The starting design is a 69-residue minibinder whose target is a bacterial protein kinase domain-containing protein.

Target sequence: MIILKDEDFVGKGNERACYIHPEDKNKAIKITYENNNRKESKQTKLEVNYYKELEKRRMINFKHLPKYFGEVKTDKGAGFVVELIRDFDGEVSKTFEYYLKKDGVLKYKKELEEYKQYFLDNCIIFNYGMMPKNILLRKNSETDFDLVLIDGLGDVSYFTLPNKIPYFARKRINRRWDKFIKKYL

Starting design: MDDDKSNEENLEELIKMVEAVMEEQLDELRKLEDPEERKEQLEKIIRMLEEAAEFFRDVYEDYEKEEEQ

Computed backbone of the complex, before any changes:
């Protein structure tokens, strides 16, 4: 049982909170708050199940996703452990939204293309929860950056069978990517 | 991951998967006795069919693009 401290709080989304792991500062714990009845978040179940699918594939390239370390129980609820994305200076990486407002999109064209290609090469499905505030820009150096998706992984649709076939998965990825670009960039 | 399959092979693989999933969904409907559970299962099947139709419409459009140069 992991005990979470308020000082380790990183941030909160709609249904989840994120804490620095008390035993490893390079890991984060995502927990879901249940209102009444202690029900698990549908979003959390979808994300955990998708990571389990990636584990079955024995995926080793996590350049654009946090590494996944499994489910845990905490004093604040059930959750799961992922990599805490940090810049080379040790600070928690800022959102892509922050850098877009500061620098504009043109500076990050290379990073966006590498990020898109990662999902295509690995047939990794993202949903419409992928938006600039749910993407971090990790600074590996002053000039070497990676985009990392921290929310919006997996598919929430009712017809997901095509995702199991690389040709169709890539068509879906390209369509969703085009909508992401049009809406946010 | 195996990317050498033709469009016809990819579509045939998908068709087999759709057939299996639809049979499972229909079997689940047949087993449900509670009217509210049956209604929920029907709604799930309807939404899945609607999304499948949109997907196959996209496939149809791809065949039309391949006929153009």
């Amino acid at each position: 049982m992991i005990i979470l401290k308020d000082e380790d709080f990183v941030g909160k989304g709609n249904e989840r909170a994120c804490y620095i792991h008390p035993e490893d500062k390079n890991k984060a714990i995502k927990i879901t708050y249940e209102n009444n009845n202690r029900k698990e978040s549908k979003q959390t179940k979808l994300e955990v199940n998708y990571y389990k699918e990636l584990e079955k594939r024995r995926m080793i390239n996590f350049k654009h996703l946090p590494k996944y370390f499994g489910e845990v129980k905490t004093d604040k609820g059930a959750g799961f452990v992922v990599e805490l994305i940090r810049d080379f200076d040790g600070e928690v990486s800022k959102t892509f939204e922050y850098y877009l407002k500061k620098d504009g999109v043109l500076k990050y064209k290379k990073e966006l293309e590498e990020y898109k290609q990662y999902f295509l090469d690995n047939c990794i499905i993202f949903n419409y929860g992928m938006m600039p505030k749910n993407i971090l820009l990790r600074k590996n150096s002053e000039t070497d950056f990676d985009l990392v998706l921290i929310d919006g992984l997996g598919d929430v649709s009712y017809f997901t069978l095509p995702n199991k076939i690389p040709y169709f998965a890539r068509k879906r990825i390209n369509r969703r990517w085009d909508k992401f670009i049009k809406k946010y960039l | 991951m195996d990317d050498d399959k033709s469009n016809e092979e990819n579509l045939e693989e998908l068709i087999k998967m759709v057939e299996a999933v639809m049979e499972e969904q229909l079997d689940e409907l047949r087993k449900l006795e509670d009217p509210e559970e049956r209604k929920e299962q029907l709604e799930k099947i309807i939404r899945m069919l609607e999304e499948a139709a949109e997907f196959f419409r996209d496939v149809y459009e791809d065949y039309e693009k391949e006929e153009e140069q």

Two binder helices lie against a largely hydrophobic stretch of the target, from S157 to R175. Helix 1 mainly meets target L161, I165 and F168, while helix 2 covers the target loop bearing Y158 and F159 and forms salt bridges with K171 and R175. Below, residues numbered above 100 belong to the target and the rest to the binder. All structures and binding outcomes here are computed, not measured. Each variant is compared with the reference, the best design up to that point.

## M1Y and E51V

M1, in the binder's N-terminal loop, rests on target C123 and P166. E51, in helix 2, lies against S157 and Y158 and hydrogen-bonds to the backbone of Y158 and F159. Predicted binding by the M1Y/E51V variant trails that of the reference. Y1 adds contacts with N122 and R170, while V51 touches only F159. Losing the backbone hydrogen bonds is a plausible cost, although the two mutations cannot be separated.

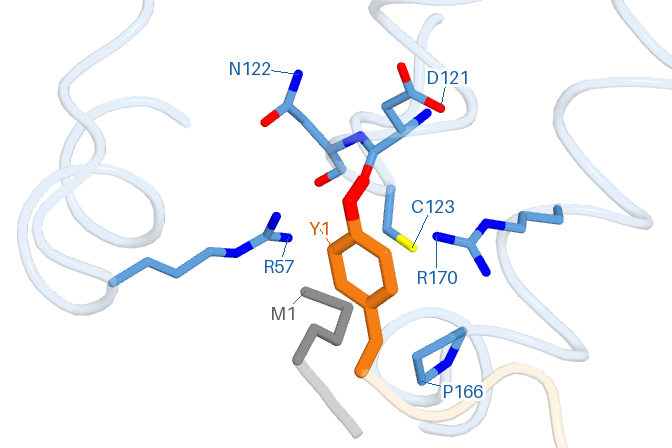
M1Y near target N122, C123, P166 and R170, with the old side chain gray, the new one orange and target residues blue. Throughout, dashed lines are the polar contacts of just the one model drawn; the discussion ignores those that don't recur across predictions.

## L14E and R47P

L14, in helix 1, nestles among target L161, P162, I165 and F168, and R47, in helix 2, leans on Y158. With L14E and R47P in place, the binder is predicted to underperform the reference by a wide margin. It can no longer be placed reliably on the target. Burying a charge and putting proline in a helix could each be responsible.

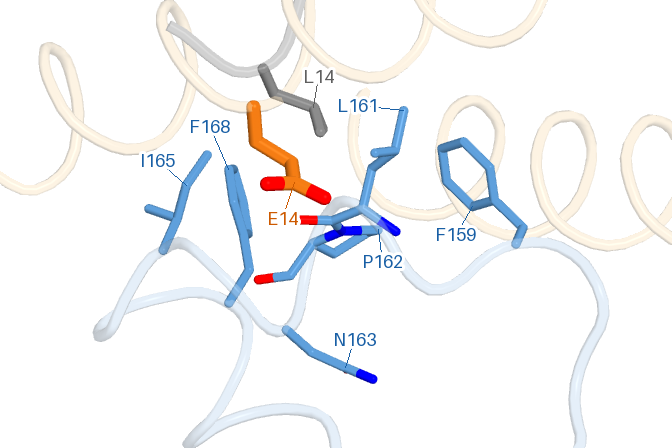
L14E laid onto the earlier pose, among target L161, P162, I165 and F168.

## E51Y

E51Y replaces the glutamate that hydrogen-bonds to the backbone of target Y158 and F159. After this mutation, predicted affinity is lower. The binding geometry becomes uncertain, but a bulky phenol is probably a poor substitute for a carboxylate facing backbone amides.

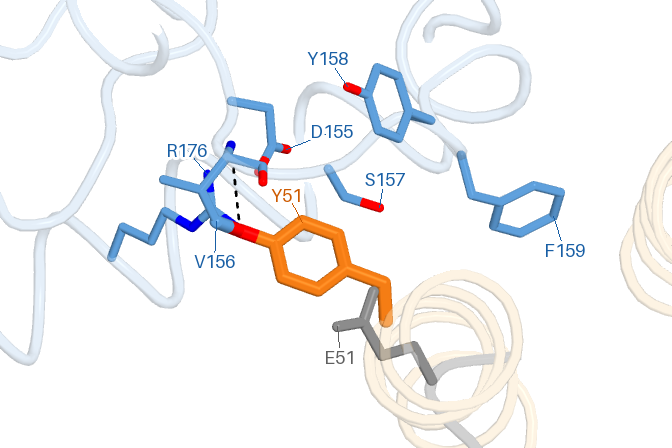
E51Y beside target S157, Y158 and F159.

## L14V

L14V shortens the side chain that sits among target L161, P162, I165 and F168. The computed verdict is strongly detrimental. No dependable bound arrangement emerges. Hydrophobicity alone seems insufficient here, since valine lacks leucine's reach and also suits a helix less well.

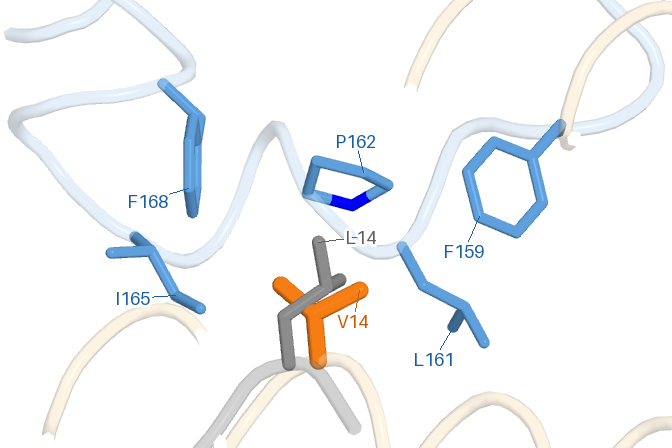
L14V among target L161, P162, I165 and F168.

## A52Y and F56M

In helix 2, A52 contacts target F159, which F56 only grazes. The binder with A52Y and F56M is expected to bind about as avidly as the reference, and neither mutation is kept. Y52 still meets F159, whereas M56 has no persistent target contact. Either both changes are tolerated or their effects cancel.

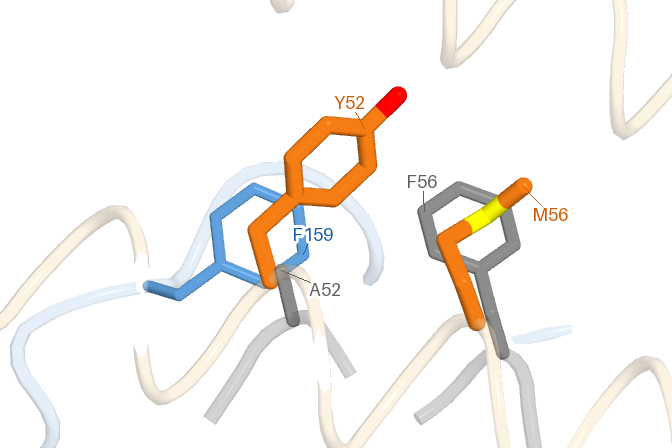
A52Y and F56M near target F159.

## D58Q

D58, in helix 2, forms a salt bridge with target R175. If D58Q were made, predicted binding would be essentially unchanged, so aspartate stays. Q58 hydrogen-bonds to the same arginine, suggesting that a neutral polar partner suffices.

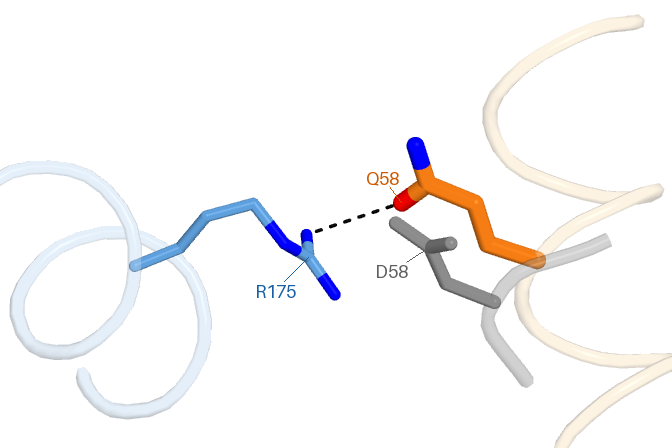
D58Q beside target R175.

## N10Y

N10, in helix 1, touches target I165 and F168. Predicted binding by the N10Y variant surpasses that of the reference, and the mutation is carried forward. Y10 keeps both contacts and adds Y167, so its ring probably complements this aromatic patch better than a small amide does. Helix 2 also gains contacts, with M48 meeting F159, V59 meeting F168 and D62 pairing with R175.

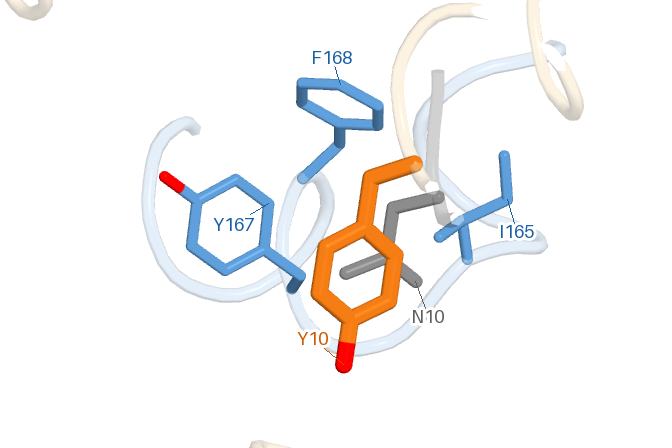
N10Y against target I165, Y167 and F168.

## Y10W

Y10W enlarges the ring lying against target I165, Y167 and F168. With it in place, the binder is predicted to fall far short of the reference. W10 touches the same residues, but M48 loses F159 and V59 loses F168. The larger indole may prevent helix 2 from settling closely.

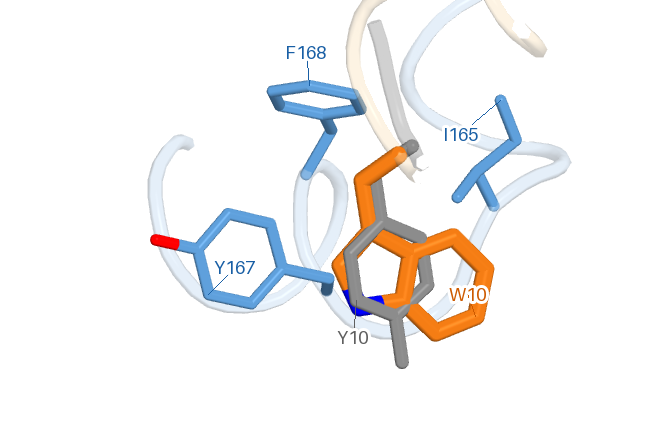
Y10W against target I165, Y167 and F168.

## F56W

F56W alters a helix 2 residue that only brushes target F159. After this mutation, computed affinity is much lower. The model finds no trustworthy placement, so contacts offer no explanation. Because methionine appears tolerable here alongside A52Y, tryptophan's bulk may be disturbing the binder's own packing.

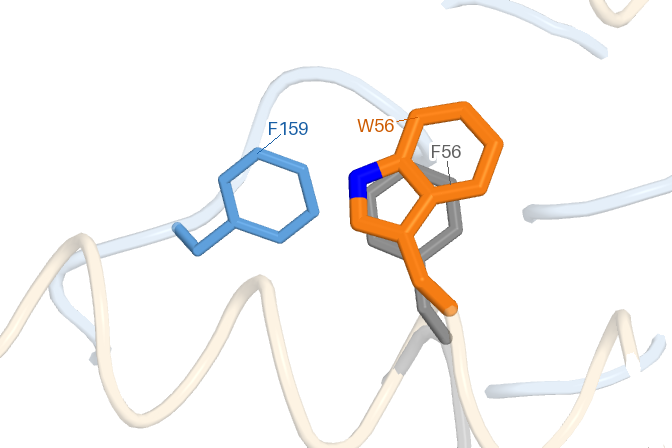
F56W near target F159.

## D62W

D62W removes a helix 2 carboxylate that pairs with target R175. The modelled verdict is detrimental. W62 lies against Y167 and the binder shifts: M17 and V21 gain contacts on the target loop, while Y10 loses Y167 and F168 and N7 loses its hydrogen bond to Y167. The new contacts apparently do not repay these losses and the missing salt bridge.

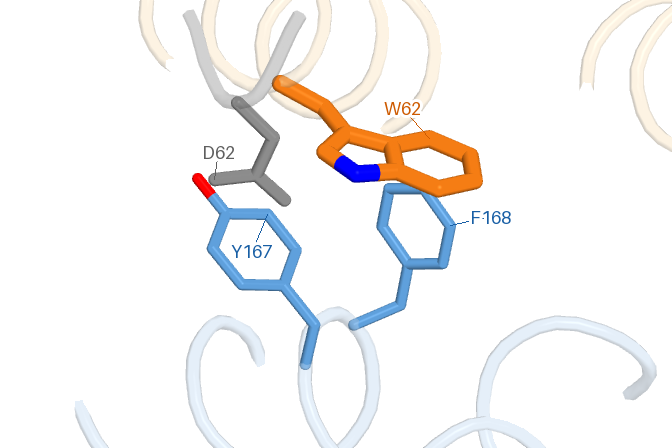
D62W near target Y167 and F168, with the old binder laid onto the new pose.

## M1S and M48F

In the reference, M1 touches target R170, and M48, in helix 2, contacts Y158 and F159. The binder with M1S and M48F is expected to bind far less avidly than the reference. S1 makes no lasting target contact, F48 additionally reaches L161, and V59 loses F168. This variant alone cannot show which mutation is responsible.

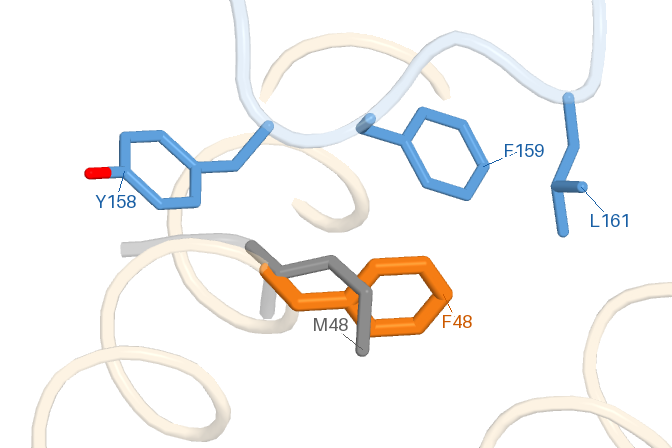
M48F beside target Y158, F159 and L161.

## M48F

Here M48, against target Y158 and F159, changes while M1 remains. If M48F alone were made, predicted binding would improve, and this variant becomes the reference. F48 gives up Y158 and spans F159 and L161, where a rigid ring plausibly fits better than a flexible chain. The comparison implicates M1S in the preceding loss, at least when F48 is present.

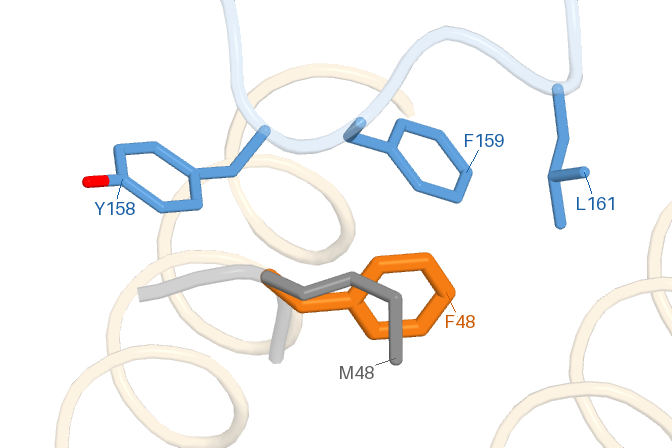
M48F with target Y158, F159 and L161.

## E51T

E51 still lies along target S157 and Y158, bonded to the backbone of Y158 and F159. Predicted binding by the E51T variant lags far behind that of the reference. T51 retains only the hydrogen bond to F159, and binder F55 loses R172. Threonine is probably too short to engage the whole loop, and like valine and tyrosine it lacks the carboxylate.

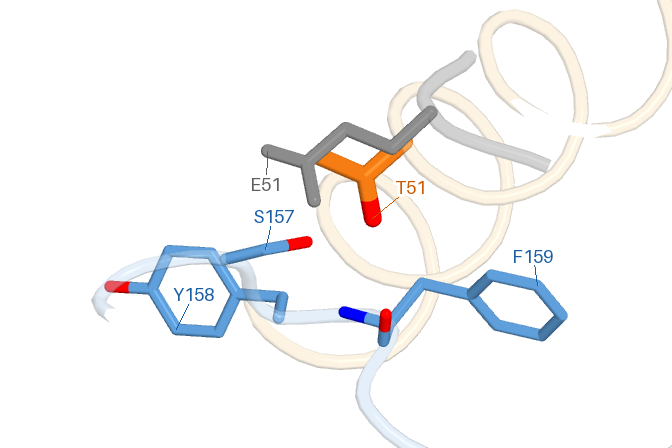
E51T beside target S157, Y158 and F159.

## V18L

V18, in helix 1, sits against target F159. With V18L in place, the binder underperforms the reference in the prediction. Although larger, L18 only skims F159 and L161, while F55 loses R172 and D58 loses a backbone hydrogen bond with R175. Leucine's shape may unsettle how the helices sit.

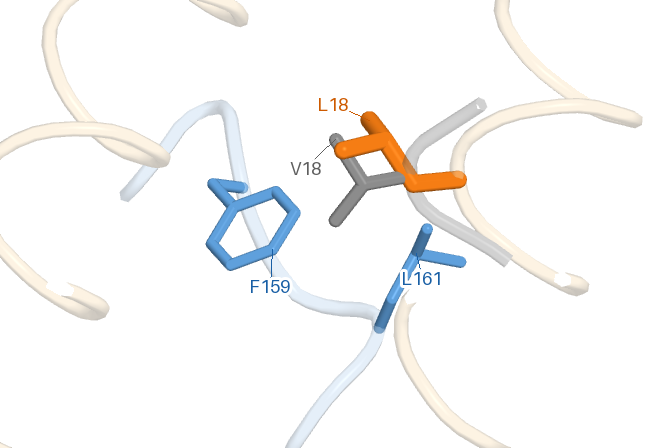
V18L near target F159 and L161.

## A20I and V21E

In helix 1, A20 has no regular target contact and V21 touches L161. After A20I and V21E, predicted affinity is higher, and both are carried forward. I20 stays off the interface, E21 still touches L161, and Y167 gains a contact with binder D2 and a hydrogen bond from Y63. The local contacts do not explain the gain, and neither mutation can be credited alone.

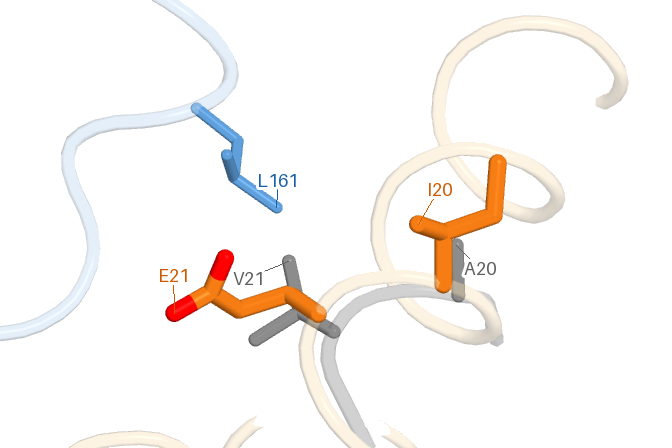
V21E and A20I, shown with target L161.

## D2E and Y10N

D2, in the N-terminal loop, touches target Y167 and forms a salt bridge with R170, while Y10 covers I165, Y167 and F168. The computed verdict on D2E with Y10N is detrimental. E2 contacts only P166. N10 keeps tyrosine's partners, but K44, F55 and V59 lose Y158, R172 and F168, respectively. The result agrees with the earlier preference for tyrosine, though the lost salt bridge may also contribute.

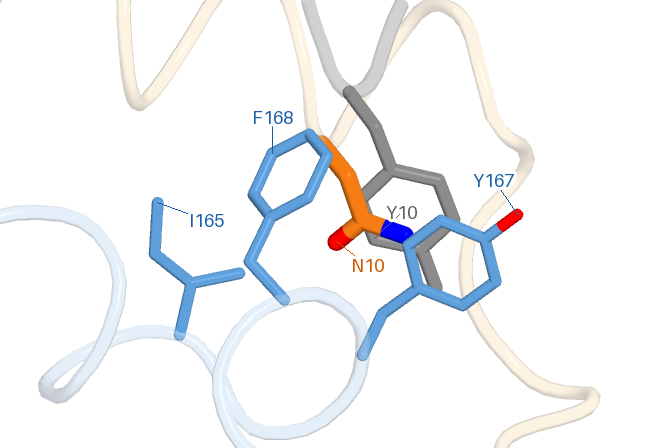
Y10N against target I165, Y167 and F168.

## The resulting design

The best design carries N10Y, A20I, V21E and M48F. It is predicted to bind far better than the starting design, and its interface is modelled with confidence.

Final design: MDDDKSNEEYLEELIKMVEIEMEEQLDELRKLEDPEERKEQLEKIIRFLEEAAEFFRDVYEDYEKEEEQ

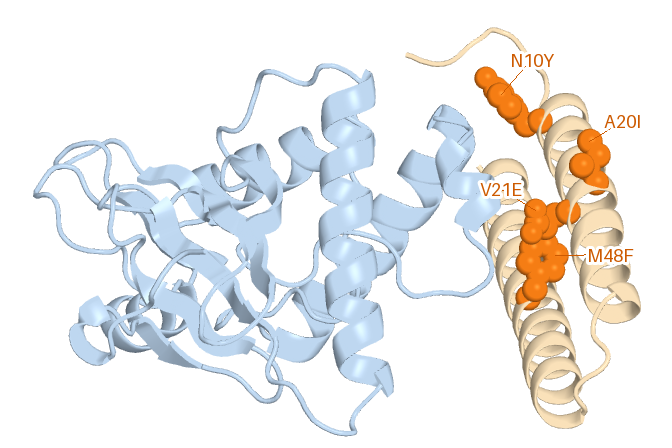
The final complex, with the target pale blue, the binder pale orange and side chains that differ from the start as orange spheres.

## What the target wants from a binder

The predictions favor closely fitted hydrophobic side chains over target F159, L161, I165 and F168. On the binder, this means tyrosine at 10, leucine at 14, valine at 18 and phenylalanine at 48, with M17 and F55 completing the surface. Around it, they favor glutamate at 51 to hold the backbone of Y158 and F159, aspartate or glutamine at 58 for R175, and aspartate at 62 for K171 and R175. I20 and E21 are supported only as a pair.

Extra bulk is no general remedy, as the predictions disfavor tryptophan at 10, 56 and 62 and leucine at 18. They also argue against shortening L14, replacing E51, or exchanging M1 for serine, even though M1 is not among the final contacts.